# Nanobody substitutions against an Emiliania huxleyi La-type domain protein

The target is the HTH La-type RNA-binding domain-containing protein from Emiliania huxleyi.

Target sequence: MAEAASDSSLAPPAELVSQLGFYFSDSNLRRDRFLIRLTGADGTGAVPIETLATFNRVAAHTQDVGVIVAALRQAPGLVVSDDEQSVRRVSPLP

Starting nanobody, numbered sequentially along the chain: QVQLQESGGGLVQAGGSLRLSCAASGSISSDSLAGWYRQAPGKQREFVAISLGDETRYAGSVKGRFTISRDNAKNTVYLQMNSLEPEDTAVYYCNVFDNDKNYWGQGTQVTVSA

Computed backbone of the complex, before any changes:
Amino acid sequence: MAEAASDSSLAPPAELVSQLGFYFSDSNLRRDRFLIRLTGADGTGAVPIETLATFNRVAAHTQDVGVIVAALRQAPGLVVSDDEQSVRRVSPLP
Amino acid sequence: QVQLQESGGGLVQAGGSLRLSCAASGSISSDSLAGWYRQAPGKQREFVAISLGDETRYAGSVKGRFTISRDNAKNTVYLQMNSLEPEDTAVYYCNVFDNDKNYWGQGTQVTVSA
């Protein structure tokens, strides 16, 4: 049986996880003119992860897209695409 | 399937201007996300400018000097670069995100001499 060791040195910053979740939150997304054009009015369209990397609050944490992908996978209610290039909400905006 | 081709790069003295063009082959929607990124030797690719609808965003280091624009009739994205500095030296890449598909050009070299 493979070792079940977790490696916390690979964990994305918790503040980054929270910031990424906030962008897609019900309250923020519907008010973010830039993101809503990408996601559409119901909030389910994909956003390129490279685009999220351009956001000042994201860039302050990391320039490594792999760290951003890891953070997005930990944010509740978001799905990263199979090719790891985009992310979307699981549920439409209410 | 879209392919992107950059042009307009080259060597320019500091203080000069260049205009980059990015021609898209194939159909892209007028609401696609278009952008310019750059990569200097030994550095990660960095954001320069993006355009989505009538919204534009710029990296702080280029704000006020660079202008992104689009000609949707020609399927072309532009980057007007003014007041160039040696620190702007990089390969510049065009990027388009359309219908959940991400397209990148091959890049065009911009070299700014002191």

All structures and binding effects here are model predictions, and experiments might show something different.

## The CDR3 and CDR1 loops

According to the prediction, the N102R variant bound worse than the starting design, which remained the current lead. Asn102 in the binder's CDR3 had made a hydrogen bond to target Gln85. Arginine is longer and positively charged, but the variant could not be placed reliably on the target, so the contacts did not reveal what it disturbed.

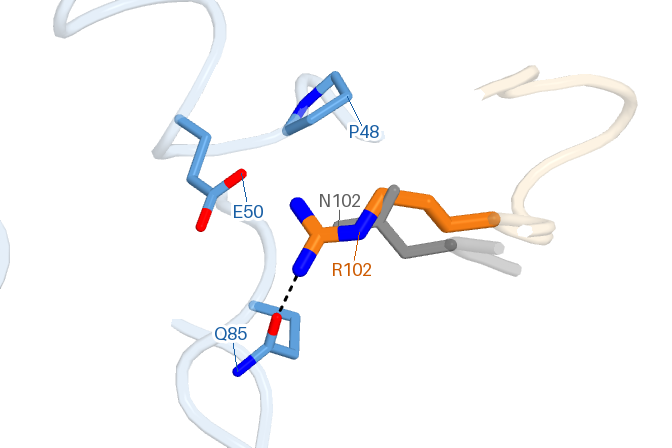
N102R near target Pro48, Glu50 and Gln85, with the old side chain in gray, the new one in orange and target residues in blue. Here and below, any dashes link polar atoms that lie close in one sampled model; the text follows the consensus of the predictions, so the two can differ.

Checked in silico, L33G looked like a large downgrade. Leu33 in the binder's CDR1 had nestled against target Leu38, Pro48 and Thr51, and with glycine no trustworthy pose emerged. Removing the side chain presumably left that largely nonpolar patch uncovered.

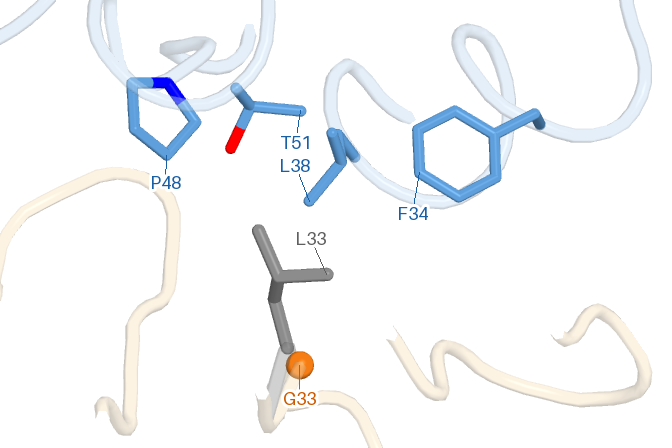
L33G, laid onto the earlier design's pose, with target Phe34, Leu38, Pro48 and Thr51.

With L33T on the binder, predicted binding went down against the current lead, and the pose was again uncertain. Threonine is shorter and more polar than leucine, so it probably covered the same patch poorly.

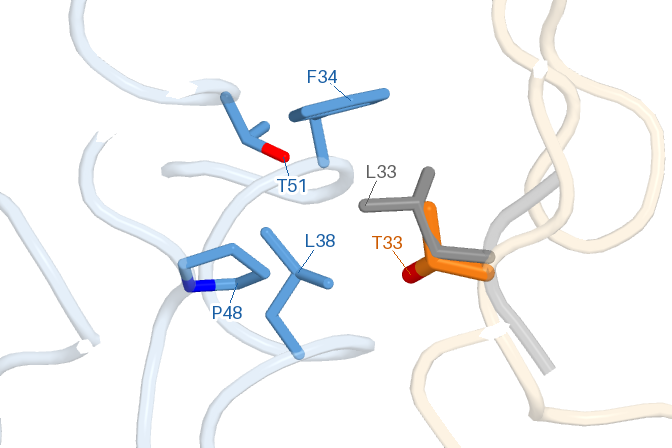
L33T beside target Phe34, Leu38, Pro48 and Thr51.

D100S was probably a neutral change, going by the model. Asp100 in the binder's CDR3 only grazed target Ala46, and serine did the same. The negative charge seemed to contribute little at this edge, and the current lead was kept.

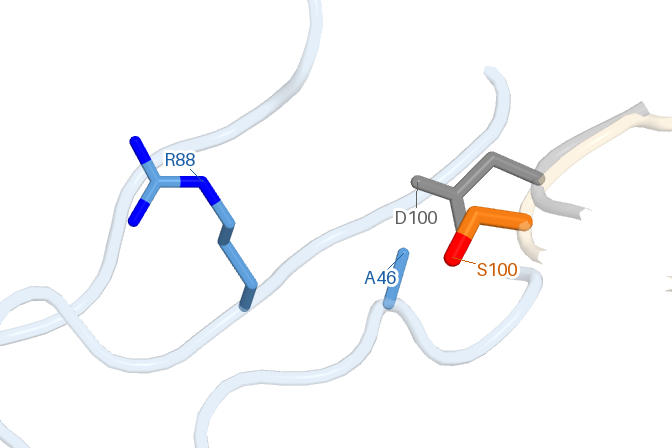
D100S with target Ala46 and Arg88.

## CDR2 and the neighboring loops

The R57V variant was predicted to bind worse than the current lead. Arg57 in the binder's CDR2 had lain against target Phe34, while the valine variant had no dependable pose. Arginine can lay a long, flexible chain along an aromatic ring, a reach that valine probably could not match.

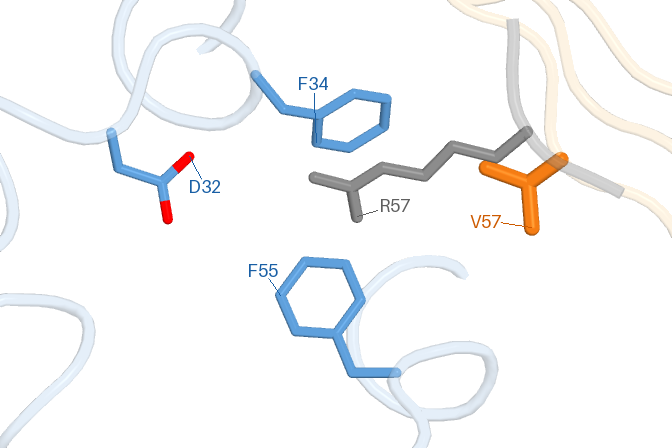
R57V with target Asp32, Phe34 and Phe55.

In silico, L33A+L52F came out as a large downgrade. Besides shortening the binder's Leu33, it enlarged CDR2 Leu52, which had touched target Phe34, Arg37 and Leu38. The complex could not be modelled with confidence. A gap at one position or crowding at the other was plausible, but this trial could not separate them.

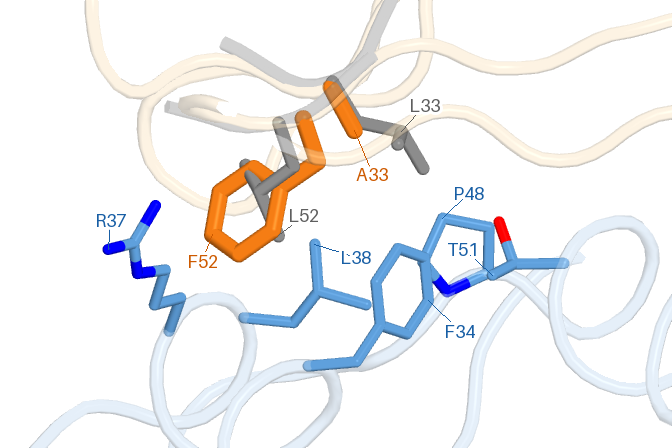
L33A+L52F with target Phe34, Arg37, Leu38, Pro48 and Thr51.

F97W on the binder sent predicted binding up, and this variant became the current lead. In CDR3, Trp97 met the same target residues as Phe97 had: Ala46, Pro48 and Ser86. Its broader ring may have covered that loop surface more fully. Elsewhere, binder Glu55 traded its salt bridge with target Arg33 for contact with Phe34, and binder Trp104 lost touch with target Glu50, so the gain may not have been purely local.

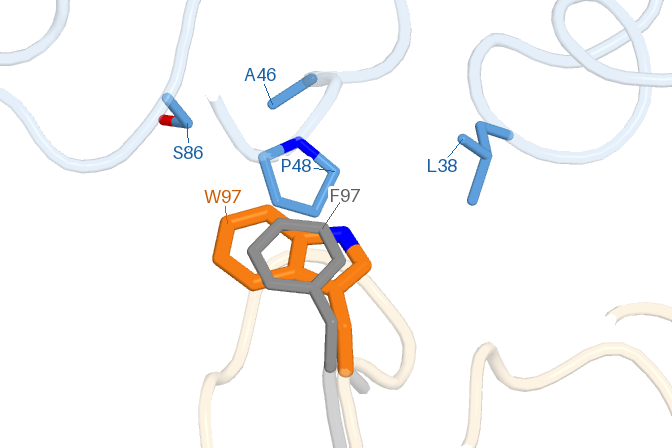
F97W against target Leu38, Ala46, Pro48 and Ser86.

The model marked R57F as probably a much worse binder. In the current lead, binder Arg57 touched both Phe34 and Phe55 of the target, yet phenylalanine left the pose unresolved. Aromatic neighbors were apparently not enough to make a rigid ring a substitute for a flexible chain with a polar tip.

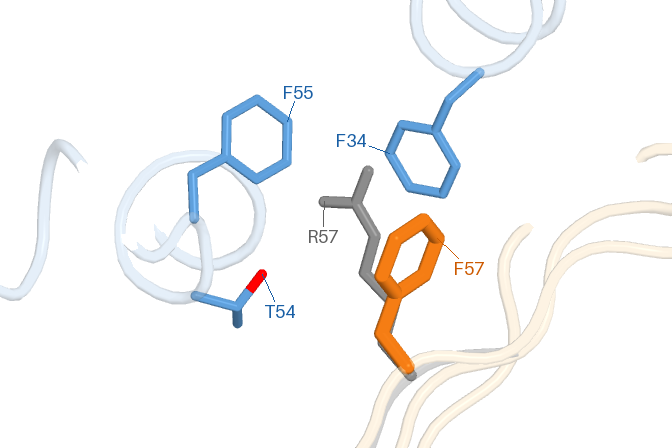
R57F with target Phe34, Thr54 and Phe55.

By the prediction, S32A+W97F bound worse than the current lead. Binder position 32 in CDR1 had no persistent target contact as either serine or alanine. The restored Phe97 kept target Ala46 and Pro48 but lost Ser86. That fitted a preference for the larger ring, although S32A could also have affected the shape of its loop.

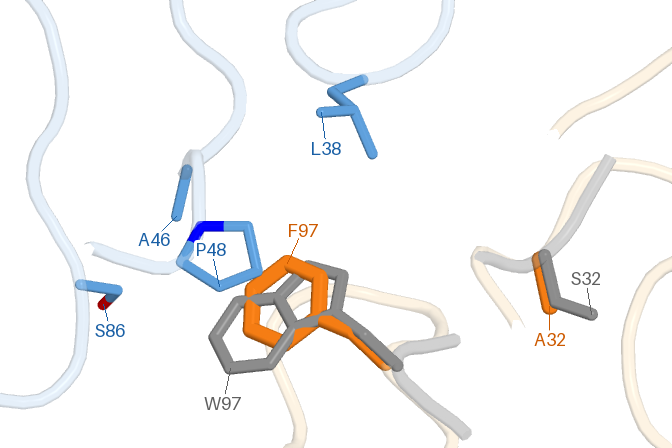
S32A+W97F with target Leu38, Ala46, Pro48 and Ser86.

## Around target Leu38 and Phe34

Checked in silico on its own, L33A looked like a large downgrade, with no reliable pose. A methyl group presumably could not span target Leu38, Pro48 and Thr51 as the binder's leucine had. L33A might therefore have accounted for the earlier L33A+L52F result, leaving the effect of L52F unknown.

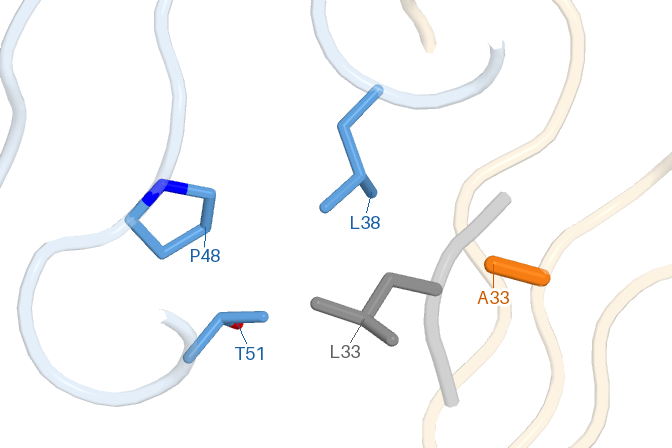
L33A with target Leu38, Pro48 and Thr51.

With L33F on the binder, predicted binding fell far below the current lead, and the placement was again doubtful. Phenylalanine is hydrophobic too, but larger and flatter. Since both smaller and larger residues fared worse, this patch seemed to need leucine's particular size and shape.

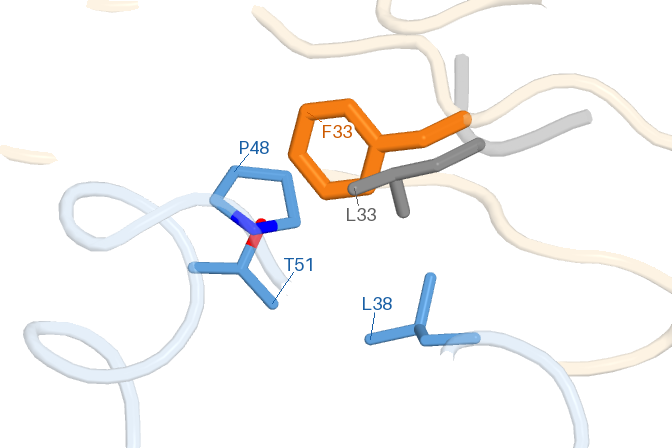
L33F with target Leu38, Pro48 and Thr51.

R57Y was probably a worse binder, according to the model. Binder Tyr57 formed hydrogen bonds with target Asn56, including its backbone, but gave up arginine's contacts with Phe34 and Phe55. Binder Glu55 swung from target Phe34 back to its Arg33 salt bridge, and binder Trp104 regained target Glu50. These new interactions apparently did not repay the loss of cover over the aromatic rings.

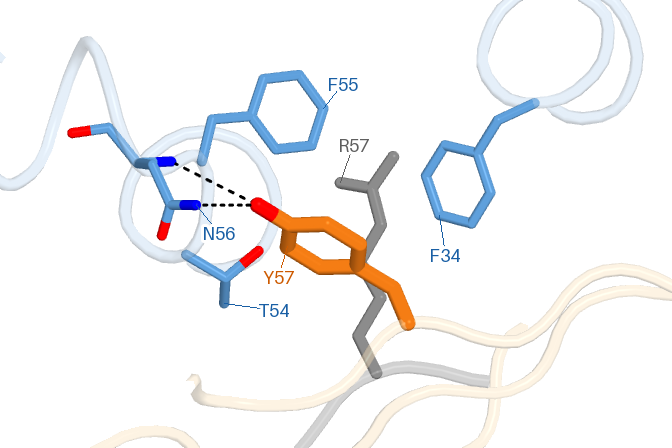
R57Y with target Phe34, Thr54, Phe55 and Asn56.

The L52V variant was predicted to bind better and became the current lead, with Trp97 carried along. The binder's Val52 kept all of leucine's target partners: Phe34, Arg37 and Leu38. New contacts appeared from binder Tyr37 to target Glu50, binder Glu55 to target Arg33, and binder Trp97 to target Gln85. The shorter side chain may have let the two surfaces settle closer together.

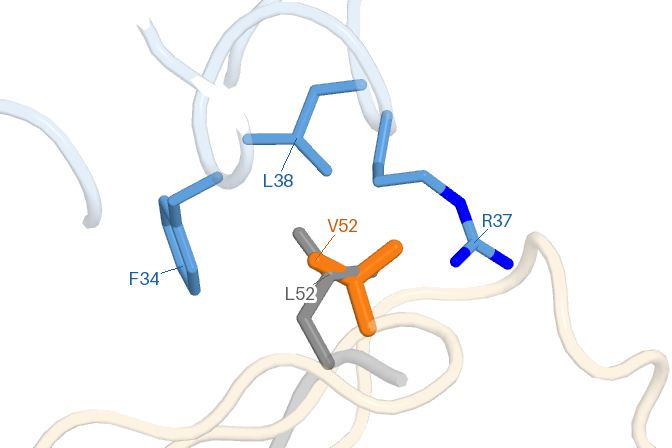
L52V against target Phe34, Arg37 and Leu38.

## The CDR2 and CDR3 edges

Run in silico, E55L+N102L looked like an upgrade, and both substitutions joined the current lead. In CDR2, binder Leu55 kept glutamate's contacts with target Arg33 and Phe34 and added Arg37. In CDR3, binder Leu102 leaned on target Glu50 and held a hydrogen bond to Gln85 through the backbone, so the asparagine side chain was not needed for that link.

Binder Tyr37 and Arg57 also gained a contact and a hydrogen bond, respectively, with target Thr54, while binder Trp97 gained on Ala46 and let go of Gln85. Leucine can rest on the hydrocarbon stems of charged residues, which may explain the improvement, but neither substitution could be credited alone.

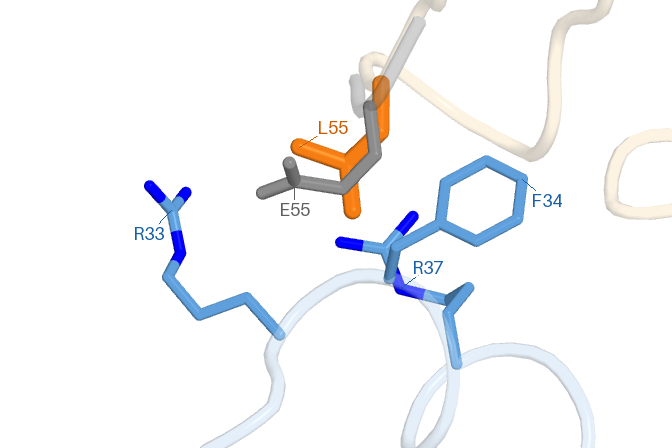
E55L with target Arg33, Phe34 and Arg37.

W97F on the binder left predicted binding about flat, so the current lead kept its tryptophan. Phe97 reached the same target Ala46, Pro48 and Ser86, and binder Asp100 gained a salt bridge with target Arg88. Meanwhile, binder Leu33, Tyr37 and Leu102 lost contact with target Thr51, Thr54 and Glu50, respectively. These shifts may have cancelled out, and tryptophan's earlier advantage seemed to depend on the surrounding sequence.

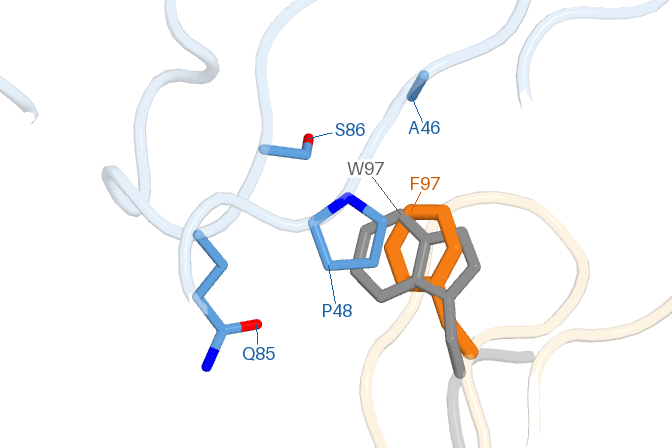
W97F with target Ala46, Pro48, Gln85 and Ser86.

N95Y+D100F was probably a much worse binder, as modelled. In CDR3, binder Asn95 had just brushed target Glu50, and Tyr95 made no lasting target contact, while Phe100 sat more firmly on target Ala46 than aspartate had. Binder Tyr37 gained hydrogen bonds with target Glu50, but binder Leu33 lost Pro48 and binder Arg57 lost its bond to the Thr54 backbone. The added bulk may have disturbed the central fit, though the blame could not be assigned to either ring.

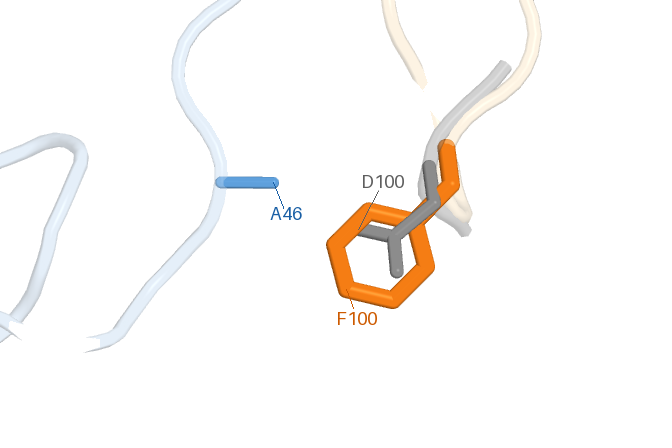
D100F beside target Ala46.

## The whole interface

The best design carried L52V+E55L+F97W+N102L. It was predicted to bind far better than the start, with moderate confidence in the modelled interface.

Final sequence: QVQLQESGGGLVQAGGSLRLSCAASGSISSDSLAGWYRQAPGKQREFVAISVGDLTRYAGSVKGRFTISRDNAKNTVYLQMNSLEPEDTAVYYCNVWDNDKLYWGQGTQVTVSA

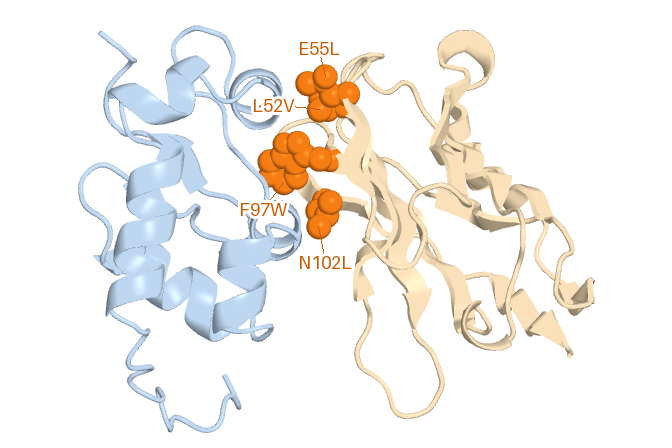
The final complex, with the target in pale blue, the binder in pale orange and side chains that differ from the start as orange spheres.

The predictions favored well-fitted nonpolar side chains at the center. Binder position 33 needed leucine against target Leu38, Pro48 and Thr51. Position 52 did better with compact valine than with leucine against target Phe34, Arg37 and Leu38. Position 57 favored arginine, which covered target Phe34 and Phe55 and hydrogen-bonded to Thr54. An aromatic ring at 97 suited target Ala46, Pro48 and Ser86, with tryptophan ahead in one background and level with phenylalanine in another. Leucines at 55 and 102 were favored as a pair.

Several supporting contacts were never tested by substitution. Binder Ile50 touched target Phe34, and binder Asp54 formed a salt bridge with target Arg37. From the framework, binder Tyr37, Phe47 and Trp104 covered target Glu50 and Thr54 between them, and binder Arg45 paired with Glu50.

On the binder, the predictions argued against shrinking or enlarging Leu33, replacing Arg57 with valine or an aromatic, putting arginine at 102, and adding rings at 95 and 100 together. They favored keeping the fit over the target's nonpolar patches, even where a substitution offered new hydrogen bonds in exchange.